# A nanobody against an XRE family regulator

How does a protein grip a surface that offers so few large handles? This site, on an XRE family transcriptional regulator from Bifidobacterium adolescentis, presented an alanine-rich helix, a protruding arginine and loops with exposed backbone. A binder had to cover nonpolar surface while accommodating the charged and polar groups beside it.

The target: MTYGNINDMASARIRAVMAAQNIPVAKVAEVWHQSVDMASRRINGTVELKLSEIDAFASNTGYKPIDFLADRFEIKMPALADVA

The starting nanobody: QVQLQESGGGLVQPGGSLRLSCAASGSISSFNVVGWYRQVPGKERELVATIDSKEYPAFADSARGRFTISRGNAKNTVYLQMNNLKPEDTAVYYCWSNRFTPTTEETWGQGTQVTVSS

Modelled complex:
Amino acid sequence: MTYGNINDMASARIRAVMAAQNIPVAKVAEVWHQSVDMASRRINGTVELKLSEIDAFASNTGYKPIDFLADRFEIKMPALADVA
Amino acid sequence: QVQLQESGGGLVQPGGSLRLSCAASGSISSFNVVGWYRQVPGKERELVATIDSKEYPAFADSARGRFTISRGNAKNTVYLQMNNLKPEDTAVYYCWSNRFTPTTEETWGQGTQVTVSS
Repeated sequence: MTYGNINDMASARIRAVMAAQNIPVAKVAEVWHQSVDMASRRINGTVELKLSEIDAFASNTGYKPIDFLADRFEIKMPALADVA
Repeated sequence: QVQLQESGGGLVQPGGSLRLSCAASGSISSFNVVGWYRQVPGKERELVATIDSKEYPAFADSARGRFTISRGNAKNTVYLQMNNLKPEDTAVYYCWSNRFTPTTEETWGQGTQVTVSS
């Protein structure tokens, strides 16, 4: 039996990736084509994430969408590989 | 505004354990992420672990399996338990939080030195 719900888990993983990769809320808002207020509410877990939002975030951060829903999650390295 | 103060750093032998504490003033218990970064002089700061208001942890690969992160009873304190310490864990450890508001507010502690040496 898992603790909490899968949407909360995905939100927490998104926040952890944002921290590790130094991604501000405004950048996620751009990725999601949302206002910063809308994005903030999804990042904070006030509003549940859609699968399309998880997909877009994953595509921009080097993850597969399923990584945010899987049993295990690994934070990928920040900045050292920040080569365009 | 949240203010963060770390404690618990020090000198420890390889294979030893150490628990770092981060005390916060103000409200870090709602949708904040609180975590730990570390920095070796001359190198870039790296994320070690995070924990959110619902106590979901996340770990960098270097910390996974050896470190745990938890929130205290009042949820204004965050602990990093570091086990099986290695010399390469020697660094200044910083407590950090981010509110993920539209302005993306973040706060850093002053840092605490962890030295792992024989």

Numbering is sequential along each chain, not by an antibody scheme. Structures and outcomes alike were computed, not measured, with each effect drawn from a comparison of modelled interfaces. Every variant was built on the best design so far, the reference, and swaps always name binder residues.

## The CDR3 and CDR2 loops

We begin with Arg99→Ser in CDR3, where the arginine only grazed target Asn44. Here was the story: the variant was predicted to bind about as well, so the reference stood. Serine made no lasting contact, suggesting that the long, charged side chain had contributed little. Elsewhere, binder Phe59 gained a backbone hydrogen bond with target Ile75.

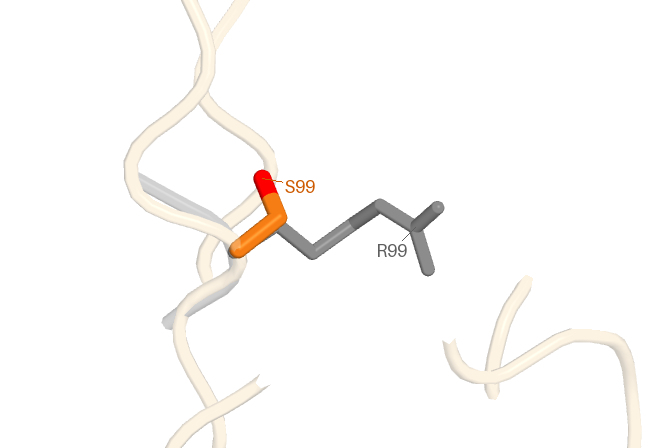
Arg99→Ser, with the old side chain gray and the new one orange; target residues, blue in the close-ups, are too distant to appear here. Only one of the repeated predictions is pictured each time, with dashes for its possible hydrogen bonds; a bond that most other predictions lack is treated as absent in the text.

Next came Tyr56→Ile + Thr103→Glu. Tyr56, in CDR2, lay against target Asp8, Met9 and Ala12, while Thr103 had no steady partner. For predicted binding, the pair was beneficial, and it became the reference. Ile56 traded target Met9 for Tyr3, which binder Pro57 also reached, and the Phe59 backbone bond appeared again. Binder Asp52 lost its packing on target Arg15 but kept their salt bridge. Glu103 found no partner, so a better fit near the target's N-terminus is plausible, though unproven.

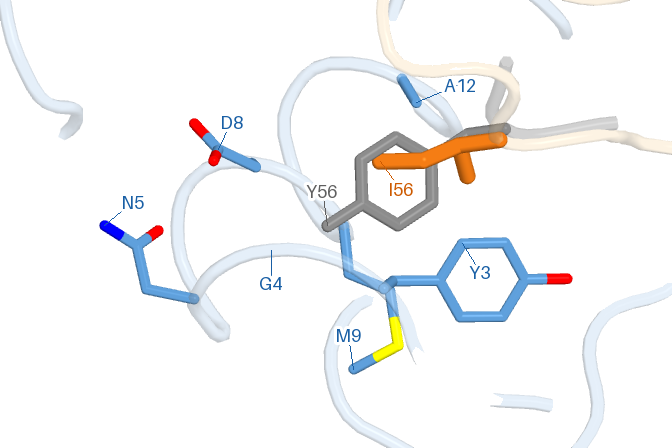
Tyr56→Ile near target Tyr3, Asp8, Met9 and Ala12.

In Ile56→Tyr + Pro102→Glu, the isoleucine had touched target Tyr3, Asp8 and Ala12, and the proline target Val36. Predicted affinity decreased relative to the reference. Tyr56 returned to its original partners, and both it and Pro57 were out of contact with target Tyr3. Glu102 kept target Val36 but sat near target Asp37, a like charge. Either change could have hurt in this pose.

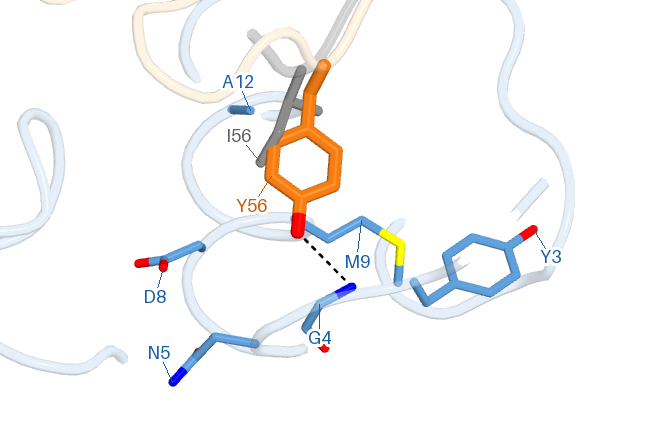
Ile56→Tyr beside target Tyr3, Asp8, Met9 and Ala12.

## Along the target's central helix

Then came Phe31→Tyr + Val33→Trp + Asp52→Tyr. In CDR1, Phe31 rested on target Asn44 and Val33 on target Arg15, with which Asp52 formed its salt bridge. Applied to this binder, the set was predicted to be severely detrimental. The model could not place the variant reliably. Removing the arginine's counter-charge while adding bulk around it may explain why.

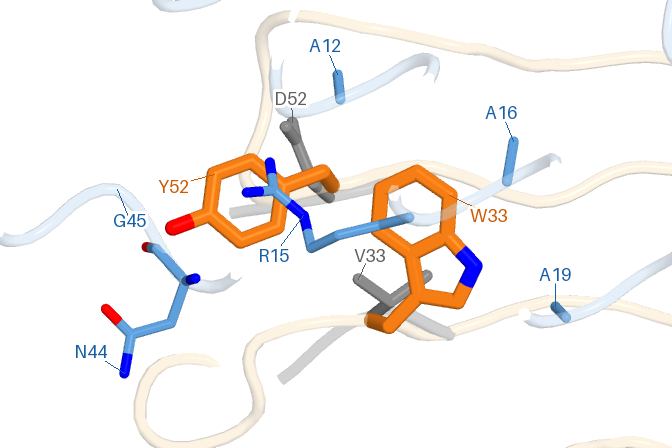
Asp52→Tyr and Val33→Trp, laid onto the earlier pose, near target Ala12, Arg15, Ala16 and Ala19.

Val34→Met + Asn98→Tyr + Glu106→Ser changed residues with no steady hold on the target. The computed effect on binding was favorable, and this became the reference. Tyr98 packed against target Met18, Ala19 and Asn22 and hydrogen-bonded to the backbone of target Ile23. Met34 stayed out of contact, and Ser106 brushed target Asn22.

The pose also shifted. Binder Phe31 gained target Arg15 and Ile43, and Val33 gained target Ala19, while binder Tyr37 lost its hydrogen bond to that alanine and Lys54 its salt bridge with target Asp8. Tyrosine, able both to cover a helix and to bond with backbone, was the likeliest contributor, but it was not tested alone.

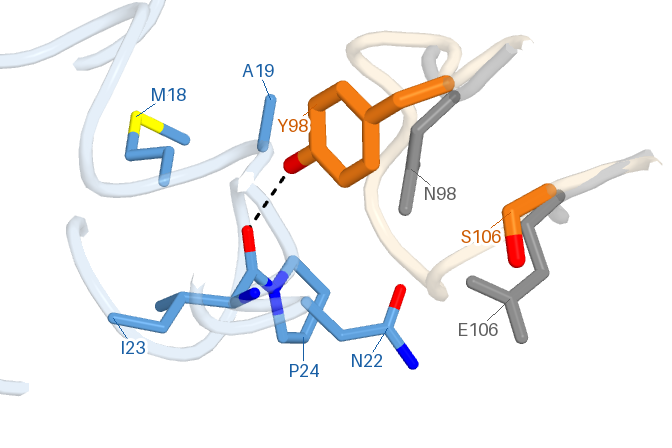
Asn98→Tyr and Glu106→Ser near target Met18, Ala19, Asn22 and Ile23, with the old binder laid onto the new pose.

In Phe31→Ile + Phe59→His, Phe31 had spanned target Arg15, Ile43 and Asn44, and Phe59 had bonded to target Ile75 backbone to backbone. The variant's predicted binding fell far short of the reference. His59 preserved that bond, but Ile31 lost its hold, and CDR3 lost hydrogen bonds to the backbone of target Ala26 and Asn22. A shorter, branched side chain probably could not replace the ring at 31.

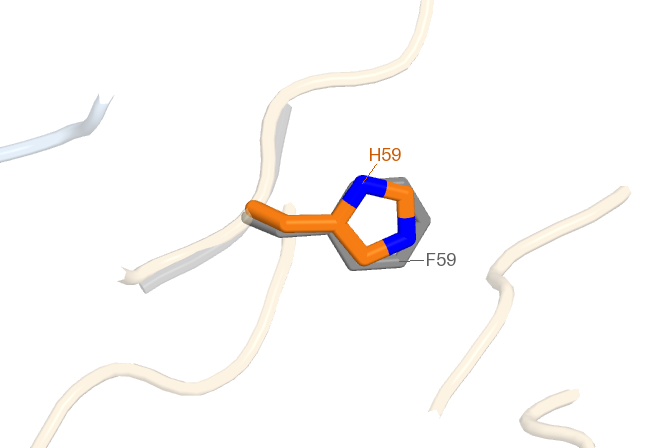
Phe59→His, with no target residue near enough to be drawn.

Ile56→Leu + Phe100→Gln + Glu103→Tyr came next. Ile56 touched target Tyr3 and Ala12, Phe100 lay on target Arg15, Met18 and Ile43, and Glu103 skimmed target Pro24. The upshot was far weaker predicted binding. Leu56 kept only Ala12, Gln100 kept only Arg15, and Tyr103 still just skimmed Pro24. Binder Phe31 let go of target Arg15 and Ile43, and the bond to target Ala26 vanished, although Ser106 gained one to target Asn22. A polar amide may have unsettled this largely nonpolar cluster.

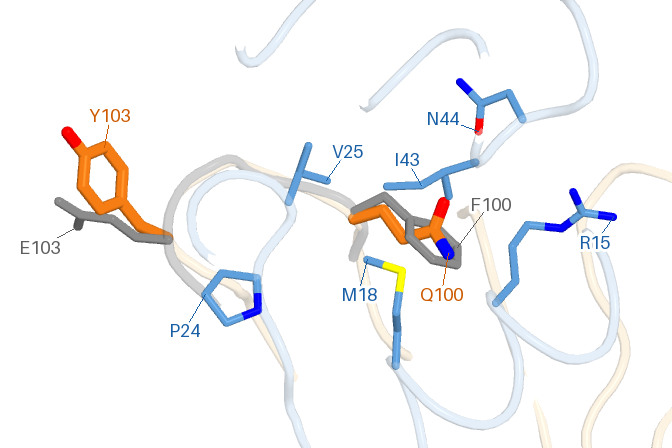
Phe100→Gln and Glu103→Tyr near target Arg15, Met18, Pro24 and Ile43.

## The target's N-terminus and the CDR3 tip

Ile56→Tyr was then tried alone, replacing the isoleucine on target Tyr3 and Ala12. For modelled binding, it was beneficial, and it was carried forward. Tyr56 kept both partners and added target Met1. This swap had earlier belonged to a losing pair, but in the shifted pose the ring could apparently extend along the N-terminus without giving up target Tyr3.

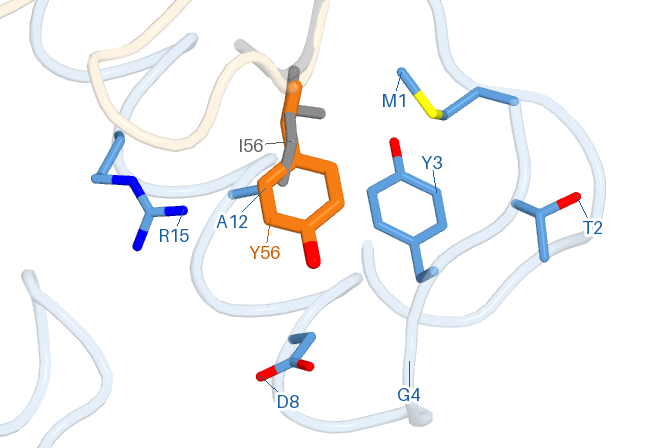
Ile56→Tyr near target Met1, Tyr3 and Ala12.

Phe100→Leu + Thr101→Ser + Pro102→Glu + Thr104→Gly reworked CDR3. Phe100 had contacted target Arg15, Met18, Val25 and Ile43, and Thr104 target Asn22 and Pro24. Thr101 and Pro102 had bonded, backbone to backbone, with target Val25 and Ala26. Predicted affinity increased, giving a new reference.

Both backbone bonds survived, Glu102 added target Val36, and binder Val33 regained target Arg15. Yet Leu100 held only Arg15 and Met18, and Gly104 hardly reached Pro24, so the contacts do not fully explain the gain. A more flexible loop may have settled more comfortably.

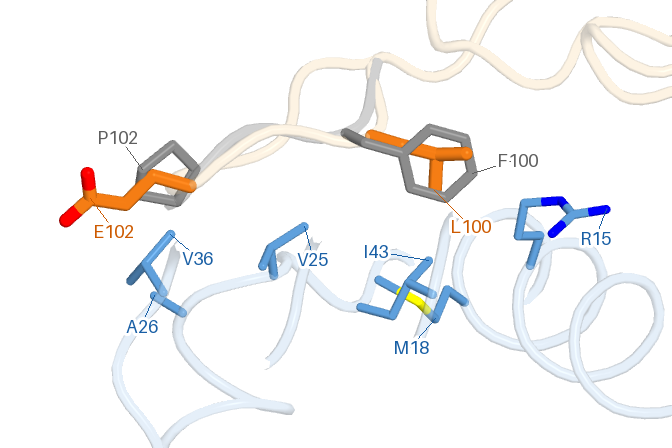
Phe100→Leu and Pro102→Glu near target Arg15, Met18, Val25, Ala26 and Val36.

## Around target Arg15 and Ile75

Asp52→Tyr + Phe59→Gln + Gly104→Leu replaced the salt-bridge partner of target Arg15, the residue bonded to target Ile75 and the glycine beside target Pro24. On this binder, the combination was predicted to be highly detrimental. No trustworthy pose emerged. Both variants carrying Tyr52 ended this way, which implicates the lost salt bridge or the added bulk, though other swaps came along each time.

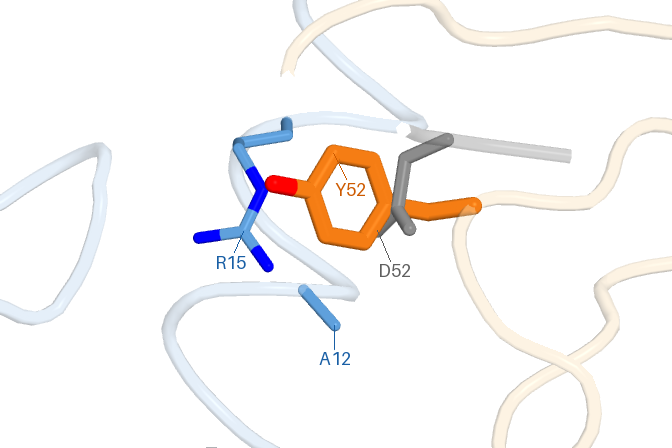
Asp52→Tyr near target Ala12 and Arg15.

In Phe31→Tyr + Lys54→Glu + Gly104→Asp, Phe31 had covered target Arg15, Ile43 and Asn44, and Gly104 had grazed target Pro24. Lys54 had sat near the like-charged Arg15 while hydrogen-bonding to the Asn44 backbone. The predicted effect was strongly detrimental. Tyr31 gained a hydrogen bond to Arg15 but lost Ile43, and Asp104 packed on Pro24. Glu54 formed no salt bridge and gave up the backbone bond, which its carboxylate could not donate. Reversing an awkward-looking charge evidently guaranteed nothing.

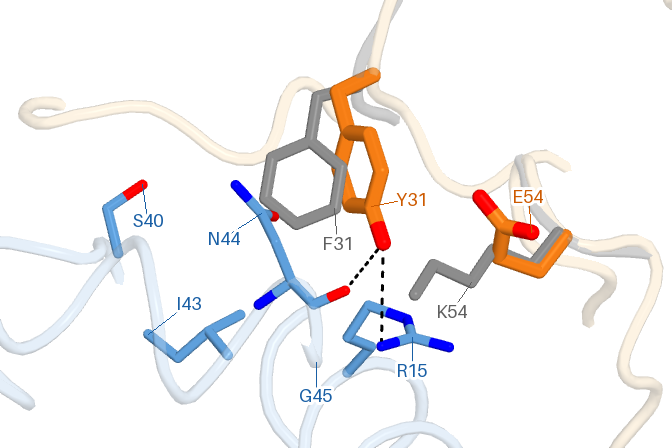
Phe31→Tyr and Lys54→Glu near target Arg15, Ile43 and Asn44.

Phe31→Tyr + Tyr56→Val + Phe59→Val + Trp96→Thr altered Phe31's patch again, along with Tyr56 on the target's N-terminus, Phe59 at target Ile75 and Trp96 on target Ala19. Its modelled binding underperformed the reference. Tyr31 held only target Asn44, Val56 lost target Met1, Val59 lost the backbone bond, and Thr96 made no steady contact. The cost was probably shared among these losses.

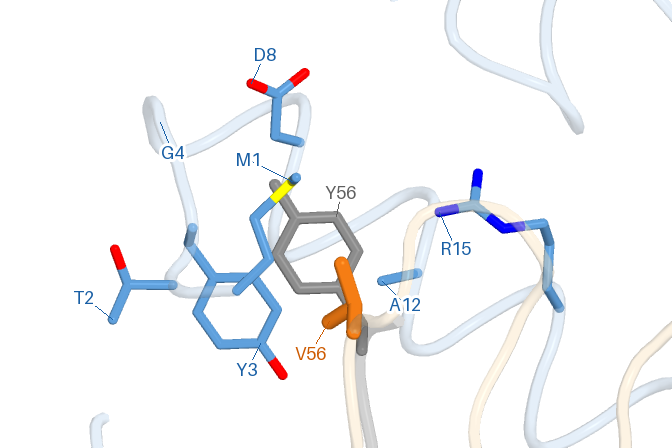
Tyr56→Val near target Met1, Tyr3 and Ala12.

Phe59→Ala removed the ring from the residue bonded to target Ile75. Here the variant was expected to bind about the same, and the reference stayed. Alanine kept the backbone bond, so the ring appeared dispensable.

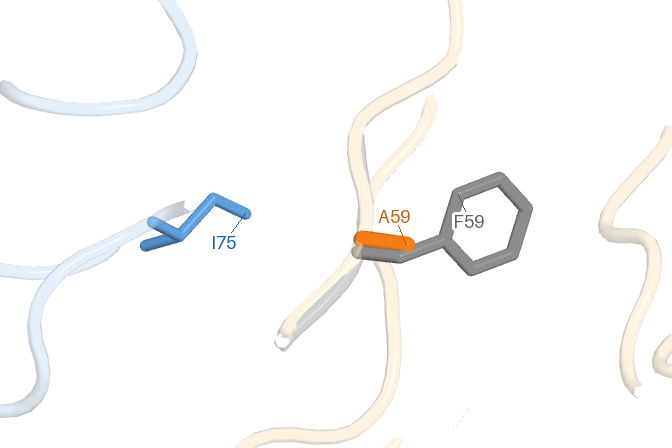
Phe59→Ala beside target Ile75.

## Aromatic contacts in CDR2 and CDR3

In Tyr56→Phe + Glu102→Ala, Tyr56 had touched target Met1, Tyr3 and Ala12, while Glu102 had touched target Val36 and bonded to target Ala26. For predicted binding, the pair was inconsequential, and it was not kept. Phe56 retained only Ala12, and Ala102 only the backbone bond. The lost contacts may have been worth little, so reach alone cannot explain tyrosine's earlier advantage over isoleucine.

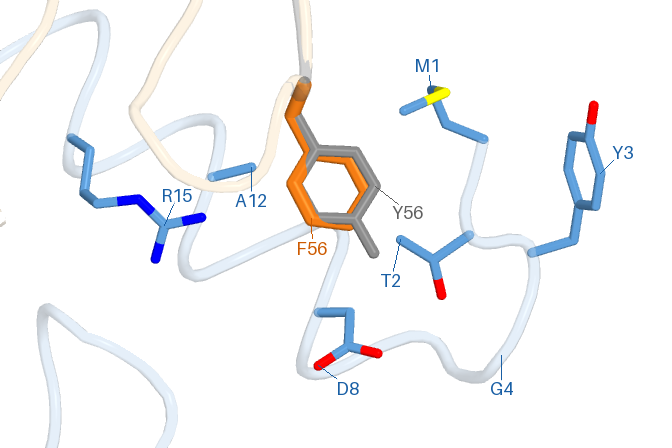
Tyr56→Phe near target Met1, Tyr3 and Ala12.

Tyr98→Trp + Glu102→Val changed that same glutamate and the tyrosine that lay on target Ala19, Asn22 and Ile23 and bonded to the Ile23 backbone. Computed affinity decreased. Trp98 still packed there but hydrogen-bonded to Asn22 instead, and Val102 lost target Val36. Binder Leu100 gained target Val25 and Ile43, while Phe31 lost Ile43 and Val33 lost target Arg15. The larger ring may have nudged CDR1 out of place.

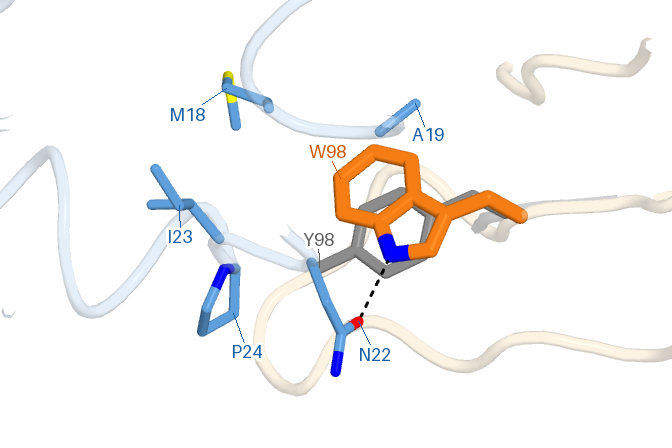
Tyr98→Trp near target Met18, Ala19, Asn22 and Ile23.

Tyr98→Trp + Glu103→Val paired the same ring swap with a change at the residue skimming target Pro24. This was predicted to be detrimental to binding. Val103 remained peripheral, and Trp98 reached Pro24 but again traded the Ile23 backbone bond for one to Asn22. The same CDR1 contacts disappeared, pointing to tryptophan as the likely common cause.

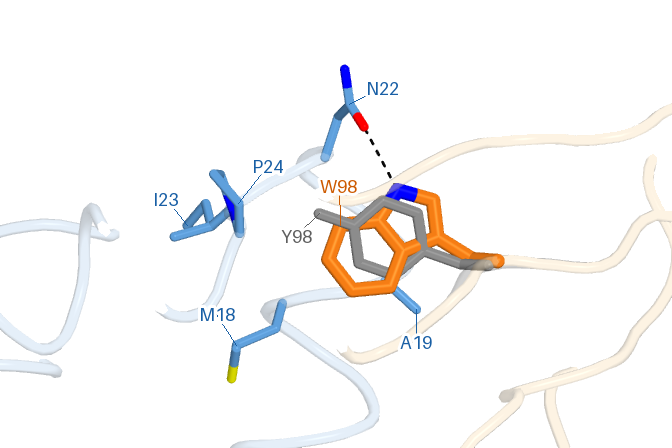
Tyr98→Trp near target Ala19, Asn22, Ile23 and Pro24.

## What the target wants

The best design was the reference that emerged from Phe100→Leu + Thr101→Ser + Pro102→Glu + Thr104→Gly. It also carried Val34→Met, Asn98→Tyr, Thr103→Glu and Glu106→Ser, with tyrosine restored at 56. It was predicted to bind far better than the start, through a confidently modelled interface.

Its sequence: QVQLQESGGGLVQPGGSLRLSCAASGSISSFNVMGWYRQVPGKERELVATIDSKEYPAFADSARGRFTISRGNAKNTVYLQMNNLKPEDTAVYYCWSYRLSEEGESTWGQGTQVTVSS

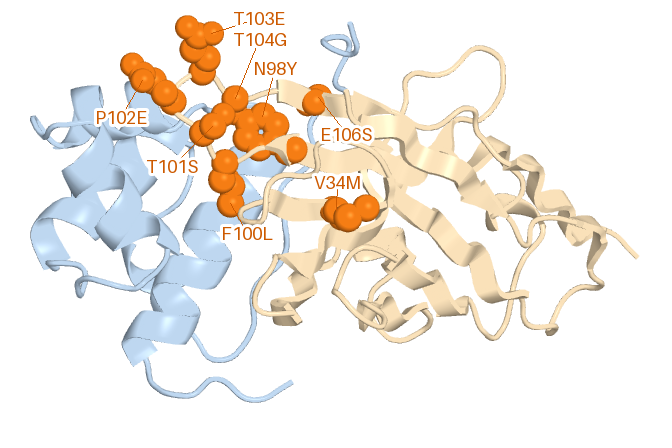
The final complex, with the target pale blue, the binder pale orange and side chains that differ from the start as orange spheres.

The predictions favored surrounding target Arg15 with an acid at binder position 52 and nonpolar side chains: phenylalanine at 31, compact valine at 33 and leucine or phenylalanine at 100. They favored Trp96 and Tyr98 over target Ala19, with the tyrosine bonding to the target's Ile23 backbone. In the final pose, they preferred an aromatic ring at 56 and kept Lys54 bonded to the target's Asn44 backbone.

Backbone bonds from binder positions 59, 101 and 102 to target Ile75, Val25 and Ala26 completed the grip, with some freedom of side chain at 59 and 102. The substitutions to avoid, all judged in combination with others, were tyrosine at 52, isoleucine or tyrosine at 31, tryptophan at 98, glutamine at 100 and glutamate at 54.